Student: Let's start from the two sequences. The target is the YbaK/aminoacyl-tRNA synthetase-associated domain-containing protein from Actinomycetes: MSEQTPETDGARRAREALEDSGIDHRILVSTERASSLAEAAAQRGIEPRDIVKSLVVRRGSGDYVFVLVPGDREISWPKLRTHLGVNRLSMPPAEKAREATGYERGTITPFGSTTAWPVVLDSTAAGRTISLGAGAHGTSVTLEADDLVRVLDAEVVDVTDPAQPGASAPPRRP
The starting binder, a 63-residue minibinder, is: MDYDEDFEKEFKKTFGLDDEEVEAFLEYYEQYLKENGYEDIDIDSLSPTMRRYFIFYQYGFNF

Predicted starting complex, target first:
């Protein structure tokens, strides 16, 4: 017997924003664990490069930006700083990101953010069907990247590099 | 779904880490925030490896 998980406040806000936008979209609530990007993509019927991470960076006091990064890529900090016109960027810790967006760690999405911060979409995602977070753990939305650009007034910019293999050395303690 | 368990499995697989290495990162992350007064994370203060870990921890699991 399948049970429906109650919709969280974050998922509701993202869903309502998507509905109000008028774009075609499909929300998926996953009940299966994914242990990798490849497994998550398979669960959604898409390629790993079509899963898009929603990061938040800060360029000044009260000045946040969403950066949407394909799953096979990582932010190029030099390219992003150049585009944003700043010498330094910072990343808010999860609590400050929640204050800025209304979303908890691992659930952040530009859809339904409590403030409509500017959005940068990495140019390699343009023209594709993509999947991104939708306000709650295990909740994602599939939509056309070009629709996202239109409704969020996103800038499409080359701000990433190909992702590199993970480091083999353990992290150092302070 | 247990977010912390799913995160740890994906983190280990993504970066080729064992349980001890994940625990060391979590301790490093918390200590970093404490030392900086829970202010913003200065990307330039982190090695490339730690940047990837911080970003993965904050954004990289649950699309």
């Amino acid at each position: 017997m399948s049970e429906q998980t109650p919709e969280t406040d974050g998922a509701r806000r993202a869903r309502e924003a998507l509905e109000d936008s008028g774009i075609d979209h499909r929300i998926l609530v996953s009940t299966e664990r994914a242990s990798s990007l490849a497994e998550a993509a398979a669960q959604r019927g898409i390629e790993p490069r079509d899963i898009v991470k929603s990061l938040v960076v800060r360029r000044g006091s009260g000045d946040y930006v969403f950066v949407l990064v394909p799953g096979d890529r990582e932010i190029s900090w030099p390219k992003l700083r150049t585009h944003l016109g700043v010498n330094r960027l910072s990343m808010p810790p999860a609590e400050k990101a929640r204050e800025a967006t209304g979303y908890e760690r691992g659930t952040i999405t530009p859809f339904g953010s409590t403030t409509a911060w500017p959005v940068v979409l990495d140019s390699t995602a343009a023209g594709r069907t993509i999947s991104l977070g939708a306000g709650a753990h295990g909740t994602s939305v599939t939509l056309e990247a070009d629709d996202l650009v239109r409704v969020l007034d996103a800038e499409v910019v080359d701000v990433t590099d190909p992702a590199q293999p993970g480091a083999s050395a353990p992290p150092r303690r302070p | 779904m247990d977010y912390d368990e799913d995160f740890e499995k994906e983190f280990k697989k993504t970066f080729g880490l064992d349980d001890e290495e994940v625990e060391a990162f979590l301790e490093y992350y918390e200590q970093y925030l404490k030392e900086n007064g829970y202010e913003d994370i200065d990307i330039d203060s982190l090695s490339p490896t730690m940047r990837r870990y911080f970003i993965f921890y904050q954004y990289g699991f649950n699309f």
Where does the binder sit?

Tutor: Keep in mind that every structure and outcome here is computed; no assay stands behind any of it. In the starting model, the binder's loop from Glu39 to Asp44 lies along a target stretch rich in charge and grease. Asp40 pairs with the target's Arg58, Asp42 and Asp44 reach Arg88 and Arg81, and Ile43 rests on Trp77 and Met91. The binder's third helix adds Ile55 and Tyr59, which cover target Leu55 and Met91. Its first helix places Asp4 by Arg105, and Phe63, at the tail, meets Ile51.

Student: What does D40I do to the binder's affinity for the target?

Tutor: It raises it, by prediction, and the mutant becomes the parent. Asp40, in the loop, has a salt bridge with target Arg58 and a hydrogen bond to Ser90. Ile40 gives up both and keeps only packing against Arg58, while neighbouring Ile41 gains contact with Pro93. The contact list alone doesn't explain a gain; possibly a greasy side chain pays less than a charged one for leaving water.

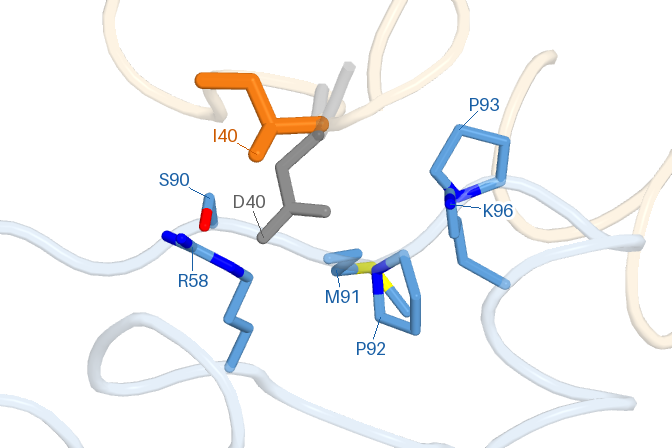
Close-up of D40I, with the old side chain in gray, the new one in orange and target residues including Arg58, Ser90 and Met91 in blue. Only one of the repeated predictions is pictured each time, with dashes for its possible hydrogen bonds; the discussion ignores those that don't recur across predictions.

Student: Determine whether binding rises after E21D + I40K + I41D.

Tutor: No, it is predicted to fall, and by a lot, so the parent stays. In the parent, Glu21 on helix 2 lightly meets target Ala169, Pro170 and Pro171, Ile40 lies on Arg58, and Ile41 packs on Met91 and Pro93. With all three swaps, the model finds no placement it trusts. Lys40 would put positive charge near Arg58, which may hurt, but the three swaps can't be separated.

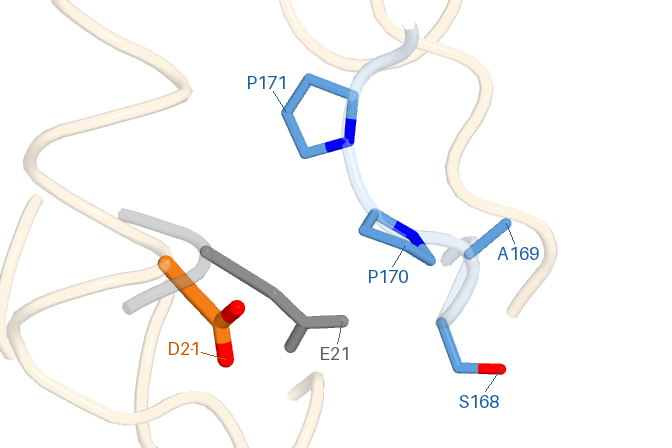
Close-up of E21D, with the mutant laid onto the earlier design's pose beside target Ser168, Ala169, Pro170 and Pro171.

Student: I'd be much obliged if you could tell me whether L17Y + E39L + F63H improves the affinity of this binder for the target.

Tutor: No, predicted affinity drops sharply, and the parent is kept. Tyr17, in a loop, gains packing on target Pro170 and Pro171. Leu39, though, loses Glu39's salt bridge with Lys96, and His63 packs on Gly133 where Phe63's backbone had bonded to Arg44. Tyr3 also lets go of His137. The lost charge pair is a plausible cost, but no single swap can be blamed.

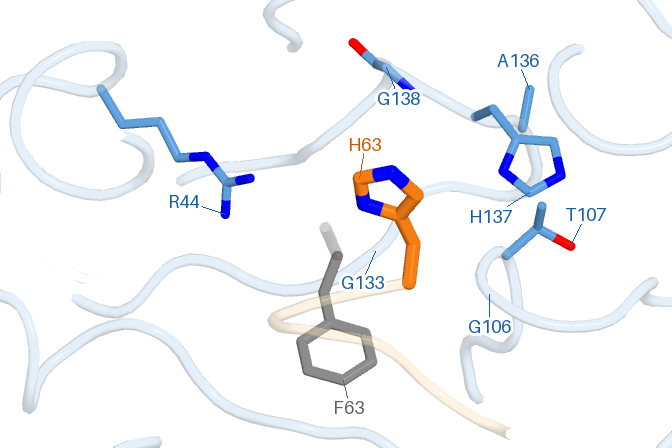
Close-up of F63H near target Arg44, Gly133 and His137.

Student: What does L17V do on its own?

Tutor: Nothing meaningful; predicted affinity holds steady, and the parent remains. Leu17 only grazes target Ser168 and Ala169, and Val17 grazes Ser168 and Pro170. Gln58 picks up packing on Ala94 as well. Both side chains are greasy and similar in size, which probably explains the small effect.

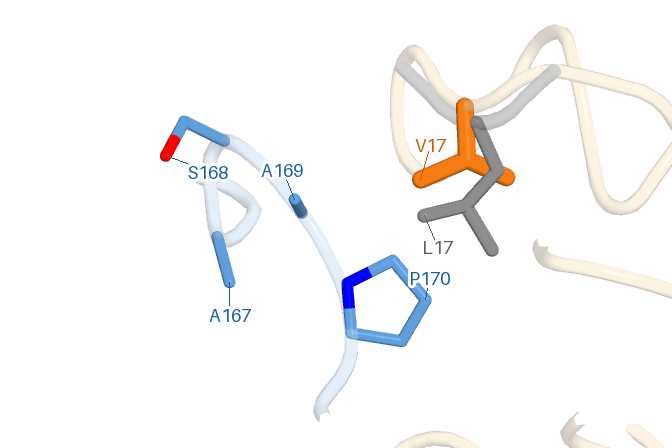
Close-up of L17V beside target Ala167, Ser168, Ala169 and Pro170.

Student: Determine whether binding rises after D44W.

Tutor: No, it is expected to fall badly, so the swap is dropped. Asp44, at the end of the contact loop, holds a salt bridge with target Arg81. Trp44 carries no charge to answer that arginine, and the model no longer commits to a binding pose. Losing the negative charge, and adding bulk in its place, likely both matter.

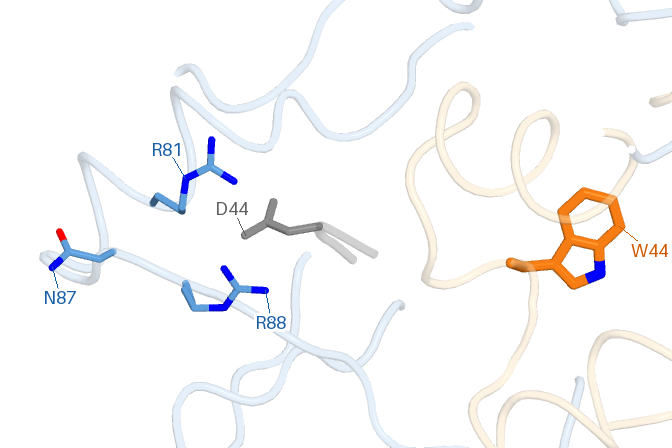
Close-up of D44W, with the mutant laid onto the earlier design's pose near target Arg81, Asn87 and Arg88.

Student: I'd be much obliged if you could tell me whether L33E + E39A + Y53H improves the affinity.

Tutor: No, the prediction is a large drop, and the parent stands. Leu33 on helix 2 packs on target Pro93, whereas Glu33 merely brushes Pro93 and Ala94. Ala39 can't form Glu39's salt bridge with Lys96. On helix 3, Tyr53's hydrogen bond to the backbone of Ala169 disappears, and His53 has no lasting contact. Lys13 loses its packing on Ser35 too. Both mutants that remove Glu39's charge do poorly, but each carries other swaps, so that is only a hint.

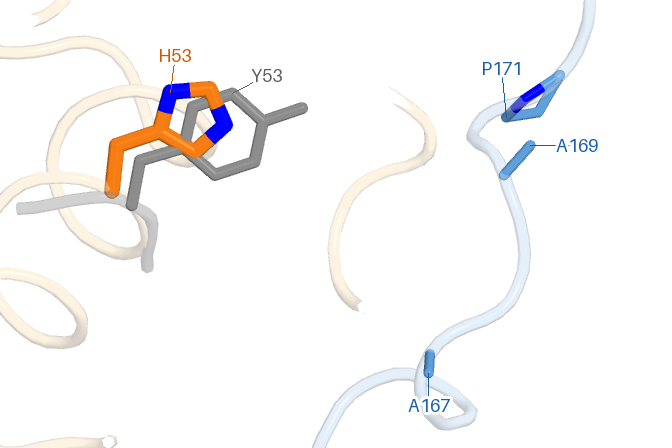
Close-up of Y53H near target Ala167, Ala169 and Pro171.

Student: What does Q58S do to the affinity?

Tutor: It raises it in the prediction, and this mutant becomes the new parent. Gln58, on helix 3, has a hydrogen bond to the backbone of target Pro92, packing on Pro93 and a backbone pairing with Gly106. Ser58 only skims Pro93, Ala94 and Arg105. Meanwhile, Tyr59 gains a hydrogen bond to the backbone of Pro92 and packing on Ala97, and Phe7 packs on Arg105. Perhaps the smaller side chain leaves room for its neighbours to settle.

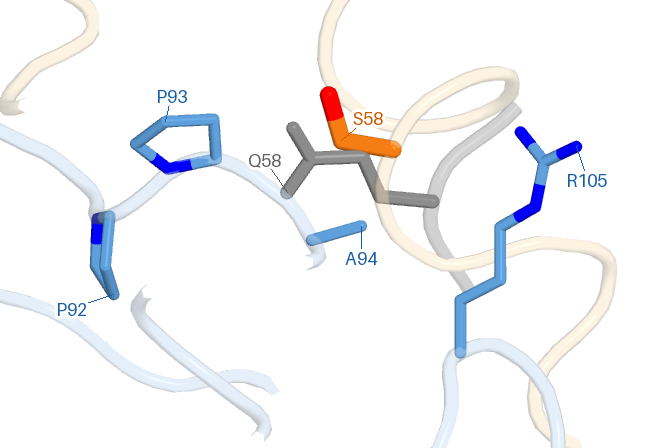
Close-up of Q58S beside target Pro92, Pro93, Ala94 and Arg105.

Student: Determine whether binding rises after N62Y.

Tutor: No, it stays flat by prediction, and the parent is unchanged. Asn62, near the tail, has hydrogen bonds to the backbone of target Ser54 and Ile108. Tyr62 swaps those for packing on Ser35, Ser36 and Ala40. Phe61 loses Ser36, and Phe63 loses Leu37 and Ala40. It looks like a trade, with new aromatic contact roughly paying for what is lost.

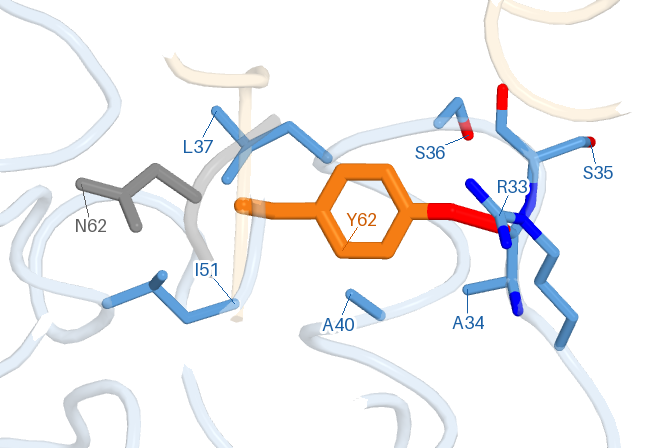
Close-up of N62Y near target Ser35, Ser36 and Ala40.

Student: I'd be much obliged if you could tell me whether Y59F improves the affinity. It removes just one hydroxyl.

Tutor: No, predicted affinity falls steeply, so Tyr59 stays. On helix 3, Tyr59 packs on target Leu55, Val56, Met91, Ala97 and Ile108, and its side chain hydrogen-bonds to the backbone of Val56 and Pro92. Phe59 keeps the ring but can't make those bonds, and the model loses confidence in the whole pose. The hydroxyl appears to be what this spot needs.

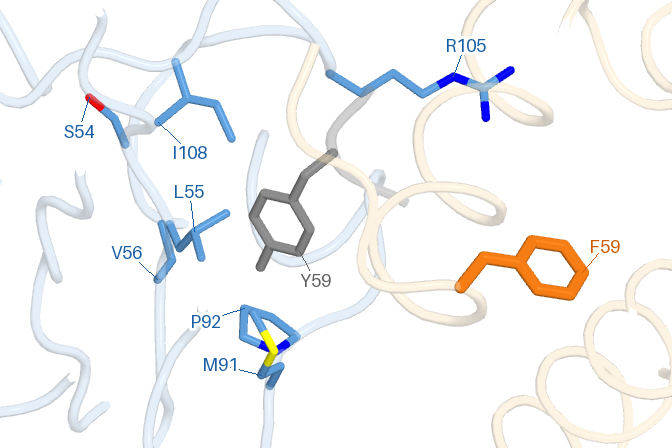
Close-up of Y59F, with the mutant laid onto the earlier design's pose near target Leu55, Val56, Met91 and Pro92.

Student: What does F63I do?

Tutor: Nothing meaningful; affinity is predicted to hold, and the parent is kept. Phe63 packs on target Leu37, Ala40 and Ile51. Ile63 keeps Ile51 and adds Ser140, while Asn62 loses its hydrogen bonds to the backbone of Ser54 and Ile108. Ile63 is still greasy, which may be enough at this tail position.

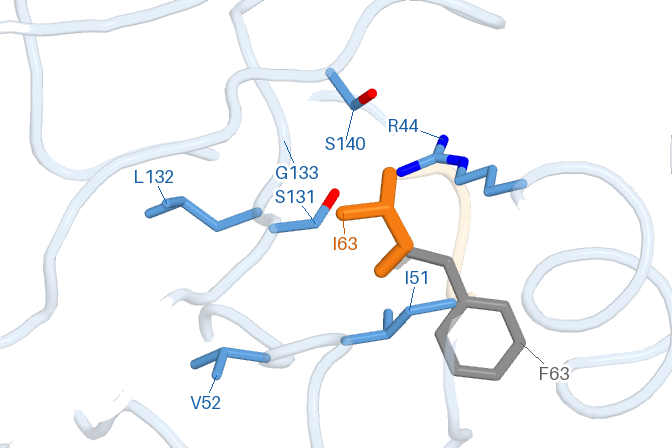
Close-up of F63I near target Arg44, Ile51 and Ser140.

Student: Determine whether binding rises after Y57H.

Tutor: No, the prediction is that it falls, though not drastically, and the parent holds. Residue 57, on helix 3, keeps its backbone hydrogen bond to target Arg105 with either side chain. Asn62 again loses its bonds to Ser54 and Ile108, but F63I loses the same pair at no cost, so that can't be the full story. The contacts leave this drop unexplained.

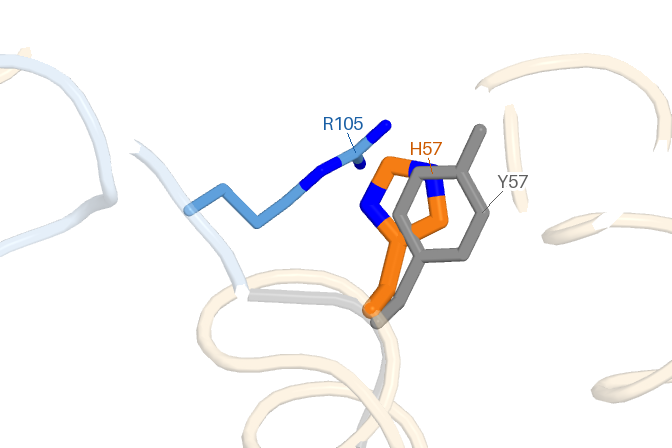
Close-up of Y57H beside target Arg105.

Student: I'd be much obliged if you could tell me whether Y38I improves the affinity.

Tutor: No, it is predicted to drop, again plainly rather than hugely, and the parent stays. Tyr38, in the loop before Glu39, lightly meets target Pro93 and Lys96; Ile38 does the same and grazes Glu95. Ser58 gains packing on Pro93, while Phe61 loses Ser36 and Asn62 loses its bond to Ser54. These small shifts don't clearly account for the result.

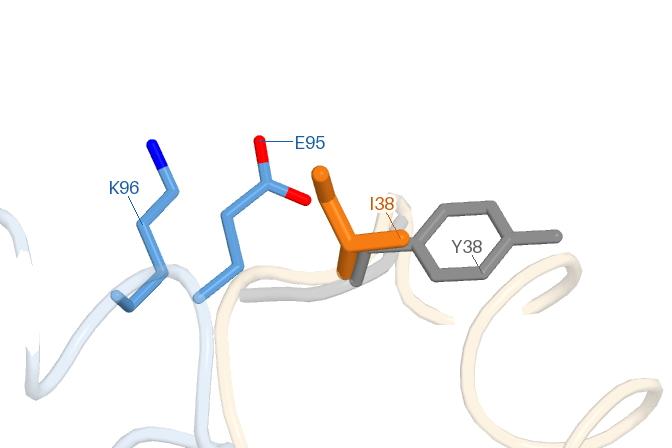
Close-up of Y38I beside target Glu95 and Lys96.

Student: What does R51W + R52N + I55W do, with all three swaps on helix 3?

Tutor: It lowers predicted affinity severely, and the parent survives. Arg51 just grazes target Trp77, Arg52 has a salt bridge with Glu74 and packs on Gln164, and Ile55 packs on Leu55 and Met91. The mutant gets no dependable pose. Asn52 can't replace the charge facing Glu74, and two tryptophans add much bulk, but the swaps' shares can't be told apart.

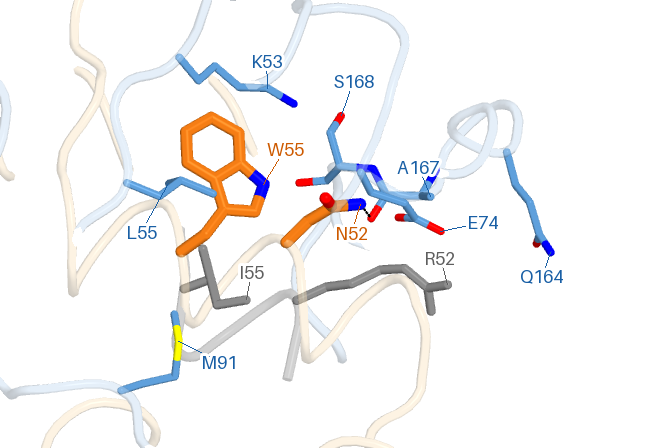
Close-up of I55W and R52N near target Leu55, Glu74, Met91 and Gln164.

Student: Determine whether binding rises after K13E + I40L + R51G.

Tutor: No, it falls far in the prediction, and nothing is carried forward. Lys13, on helix 1, hydrogen-bonds to target Ser35, Ile40 packs on Arg58 and Ser90, and Arg51 skims Trp77. None of this survives with confidence. Glycine tends to loosen a helix, so Gly51 is one suspect, but Glu13 and Leu40 can't be cleared.

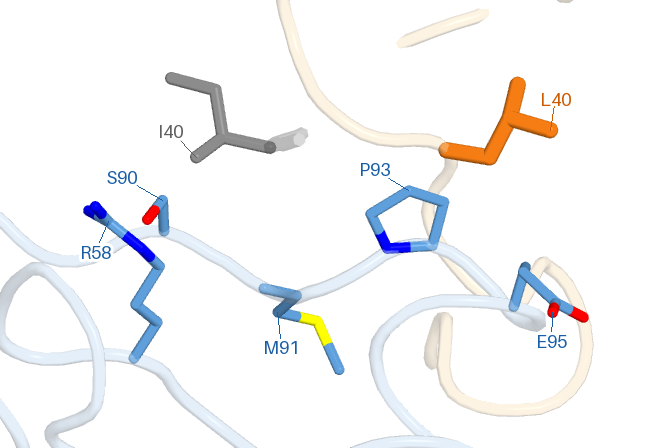
Close-up of I40L, with the mutant laid onto the earlier design's pose near target Arg58, Ser90 and Met91.

Student: I'd be much obliged if you could tell me whether T14G improves the affinity. Does Thr14 even touch the target?

Tutor: It doesn't, yet predicted affinity drops heavily, so the parent keeps Thr14. With Gly14 on helix 1, the binder shifts on the target. Tyr3 loses His137, Asp4 loses its salt bridge with Arg105, and Phe61 loses Ser36. Arg52 gains Ala167 and Tyr53 gains Pro171, without making up the difference. Glycine's flexibility probably weakens the helix that positions Tyr3 and Asp4.

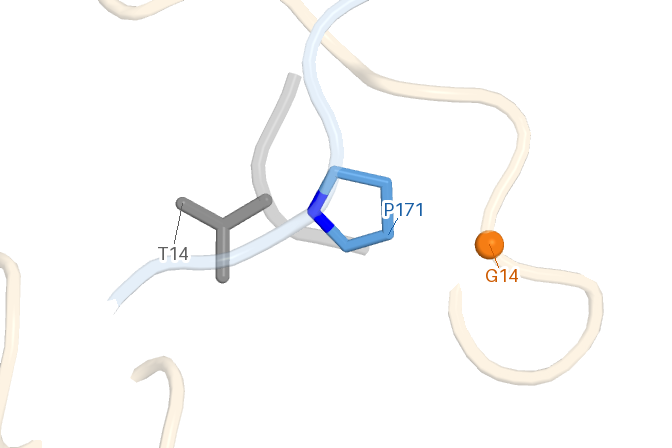
Close-up of T14G, with the old binder laid onto the new pose near target Pro171.

Student: What does F7L + T14L + Y53M do?

Tutor: It raises predicted affinity, and this triple mutant becomes the parent. On helix 1, Phe7 packs on target Arg105 and His137, while Leu7 only skims Arg105; Leu14 grazes Ala167 and Ala169. Met53, like Tyr53 in this parent, has no lasting contact. Elsewhere, Ile43 gains packing and a backbone pairing with Leu89, and Glu10 packs on Ser36 but loses its salt bridge with Arg33. Asp6 loses packing on Arg33, and Lys13 its bond to Ser35. The contacts are mixed, and the credit can't be divided.

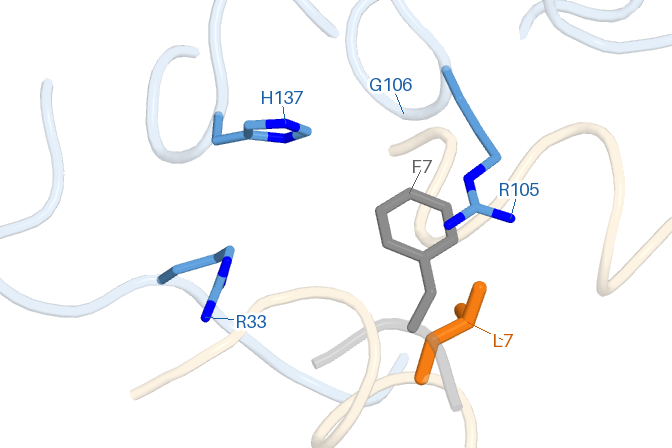
Close-up of F7L near target Arg33, Arg105 and His137.

Student: Determine whether binding rises after L17R.

Tutor: No, a large fall is predicted, and the parent stays. Leu17 now packs on target Pro170; Arg17 finds no steady partner, and the binder shifts. Glu30 gains Pro93, Ala94 and a salt bridge with Arg105, but Asp4 loses that arginine, and Tyr3 loses Arg33 and His137. A charged side chain probably suits this proline-lined patch poorly.

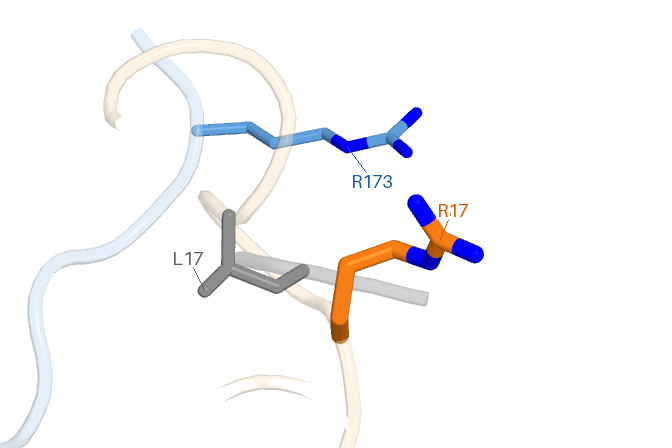
Close-up of L17R, with the old binder laid onto the new pose near target Arg173.

Student: I'd be much obliged if you could tell me whether I43T improves the affinity.

Tutor: No, predicted affinity drops steeply, and the parent is retained. Ile43, in the contact loop, packs on target Trp77, Leu89, Ser90 and Met91 and pairs through its backbone with Leu89. Thr43 keeps only Trp77, and Ile40 loses Ser90. Threonine is more polar, so it likely gives less to this greasy pocket.

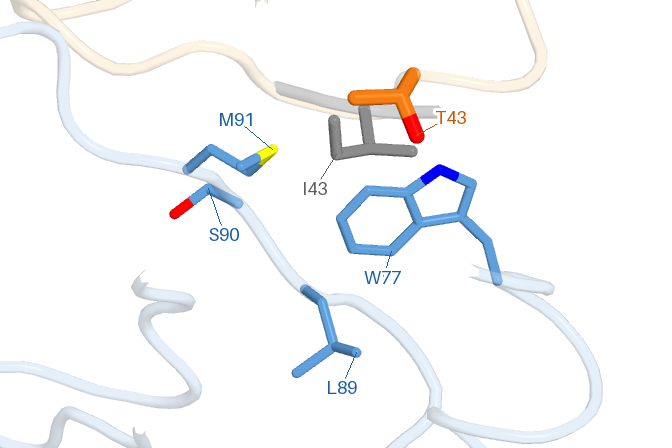
Close-up of I43T near target Trp77, Leu89, Ser90 and Met91.

Student: So which design is best overall?

Tutor: The F7L + T14L + Y53M mutant, which also carries D40I and Q58S. It is predicted to be far better than the start, with a confident interface: MDYDEDLEKEFKKLFGLDDEEVEAFLEYYEQYLKENGYEIIDIDSLSPTMRRMFIFYSYGFNF

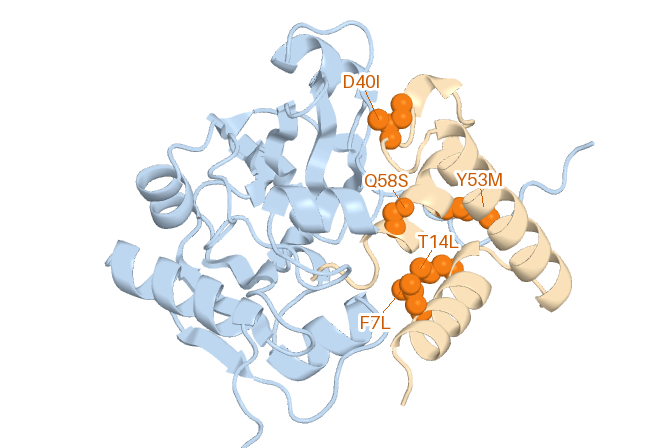
The whole final complex, with the target in pale blue, the binder in pale orange and the side chains that differ from the start as orange spheres.

Student: What does this target want from a binder?

Tutor: The predictions favor a greasy core ringed by matched charges. At 43, keep isoleucine against Trp77, Leu89 and Met91. At 59, keep tyrosine, since both its ring and its hydroxyl seem to count. At 40, isoleucine beats aspartate; lysine and leucine appear only in failed combinations, so they remain open.

For charge, keep Asp44 facing Arg81. Asp4 with Arg105, Glu39 with Lys96 and Arg52 with Glu74 look worth keeping too, though no single swap tests them.

At 17, leucine or valine serves and arginine doesn't. At 58, small serine beats glutamine. Tyrosine is favored at 38 and 57, for reasons the contacts don't show. The tail is more forgiving: N62Y and F63I each cost nothing.

Finally, avoid glycine at 14, because a residue that never touches the target can still hold the binder in place.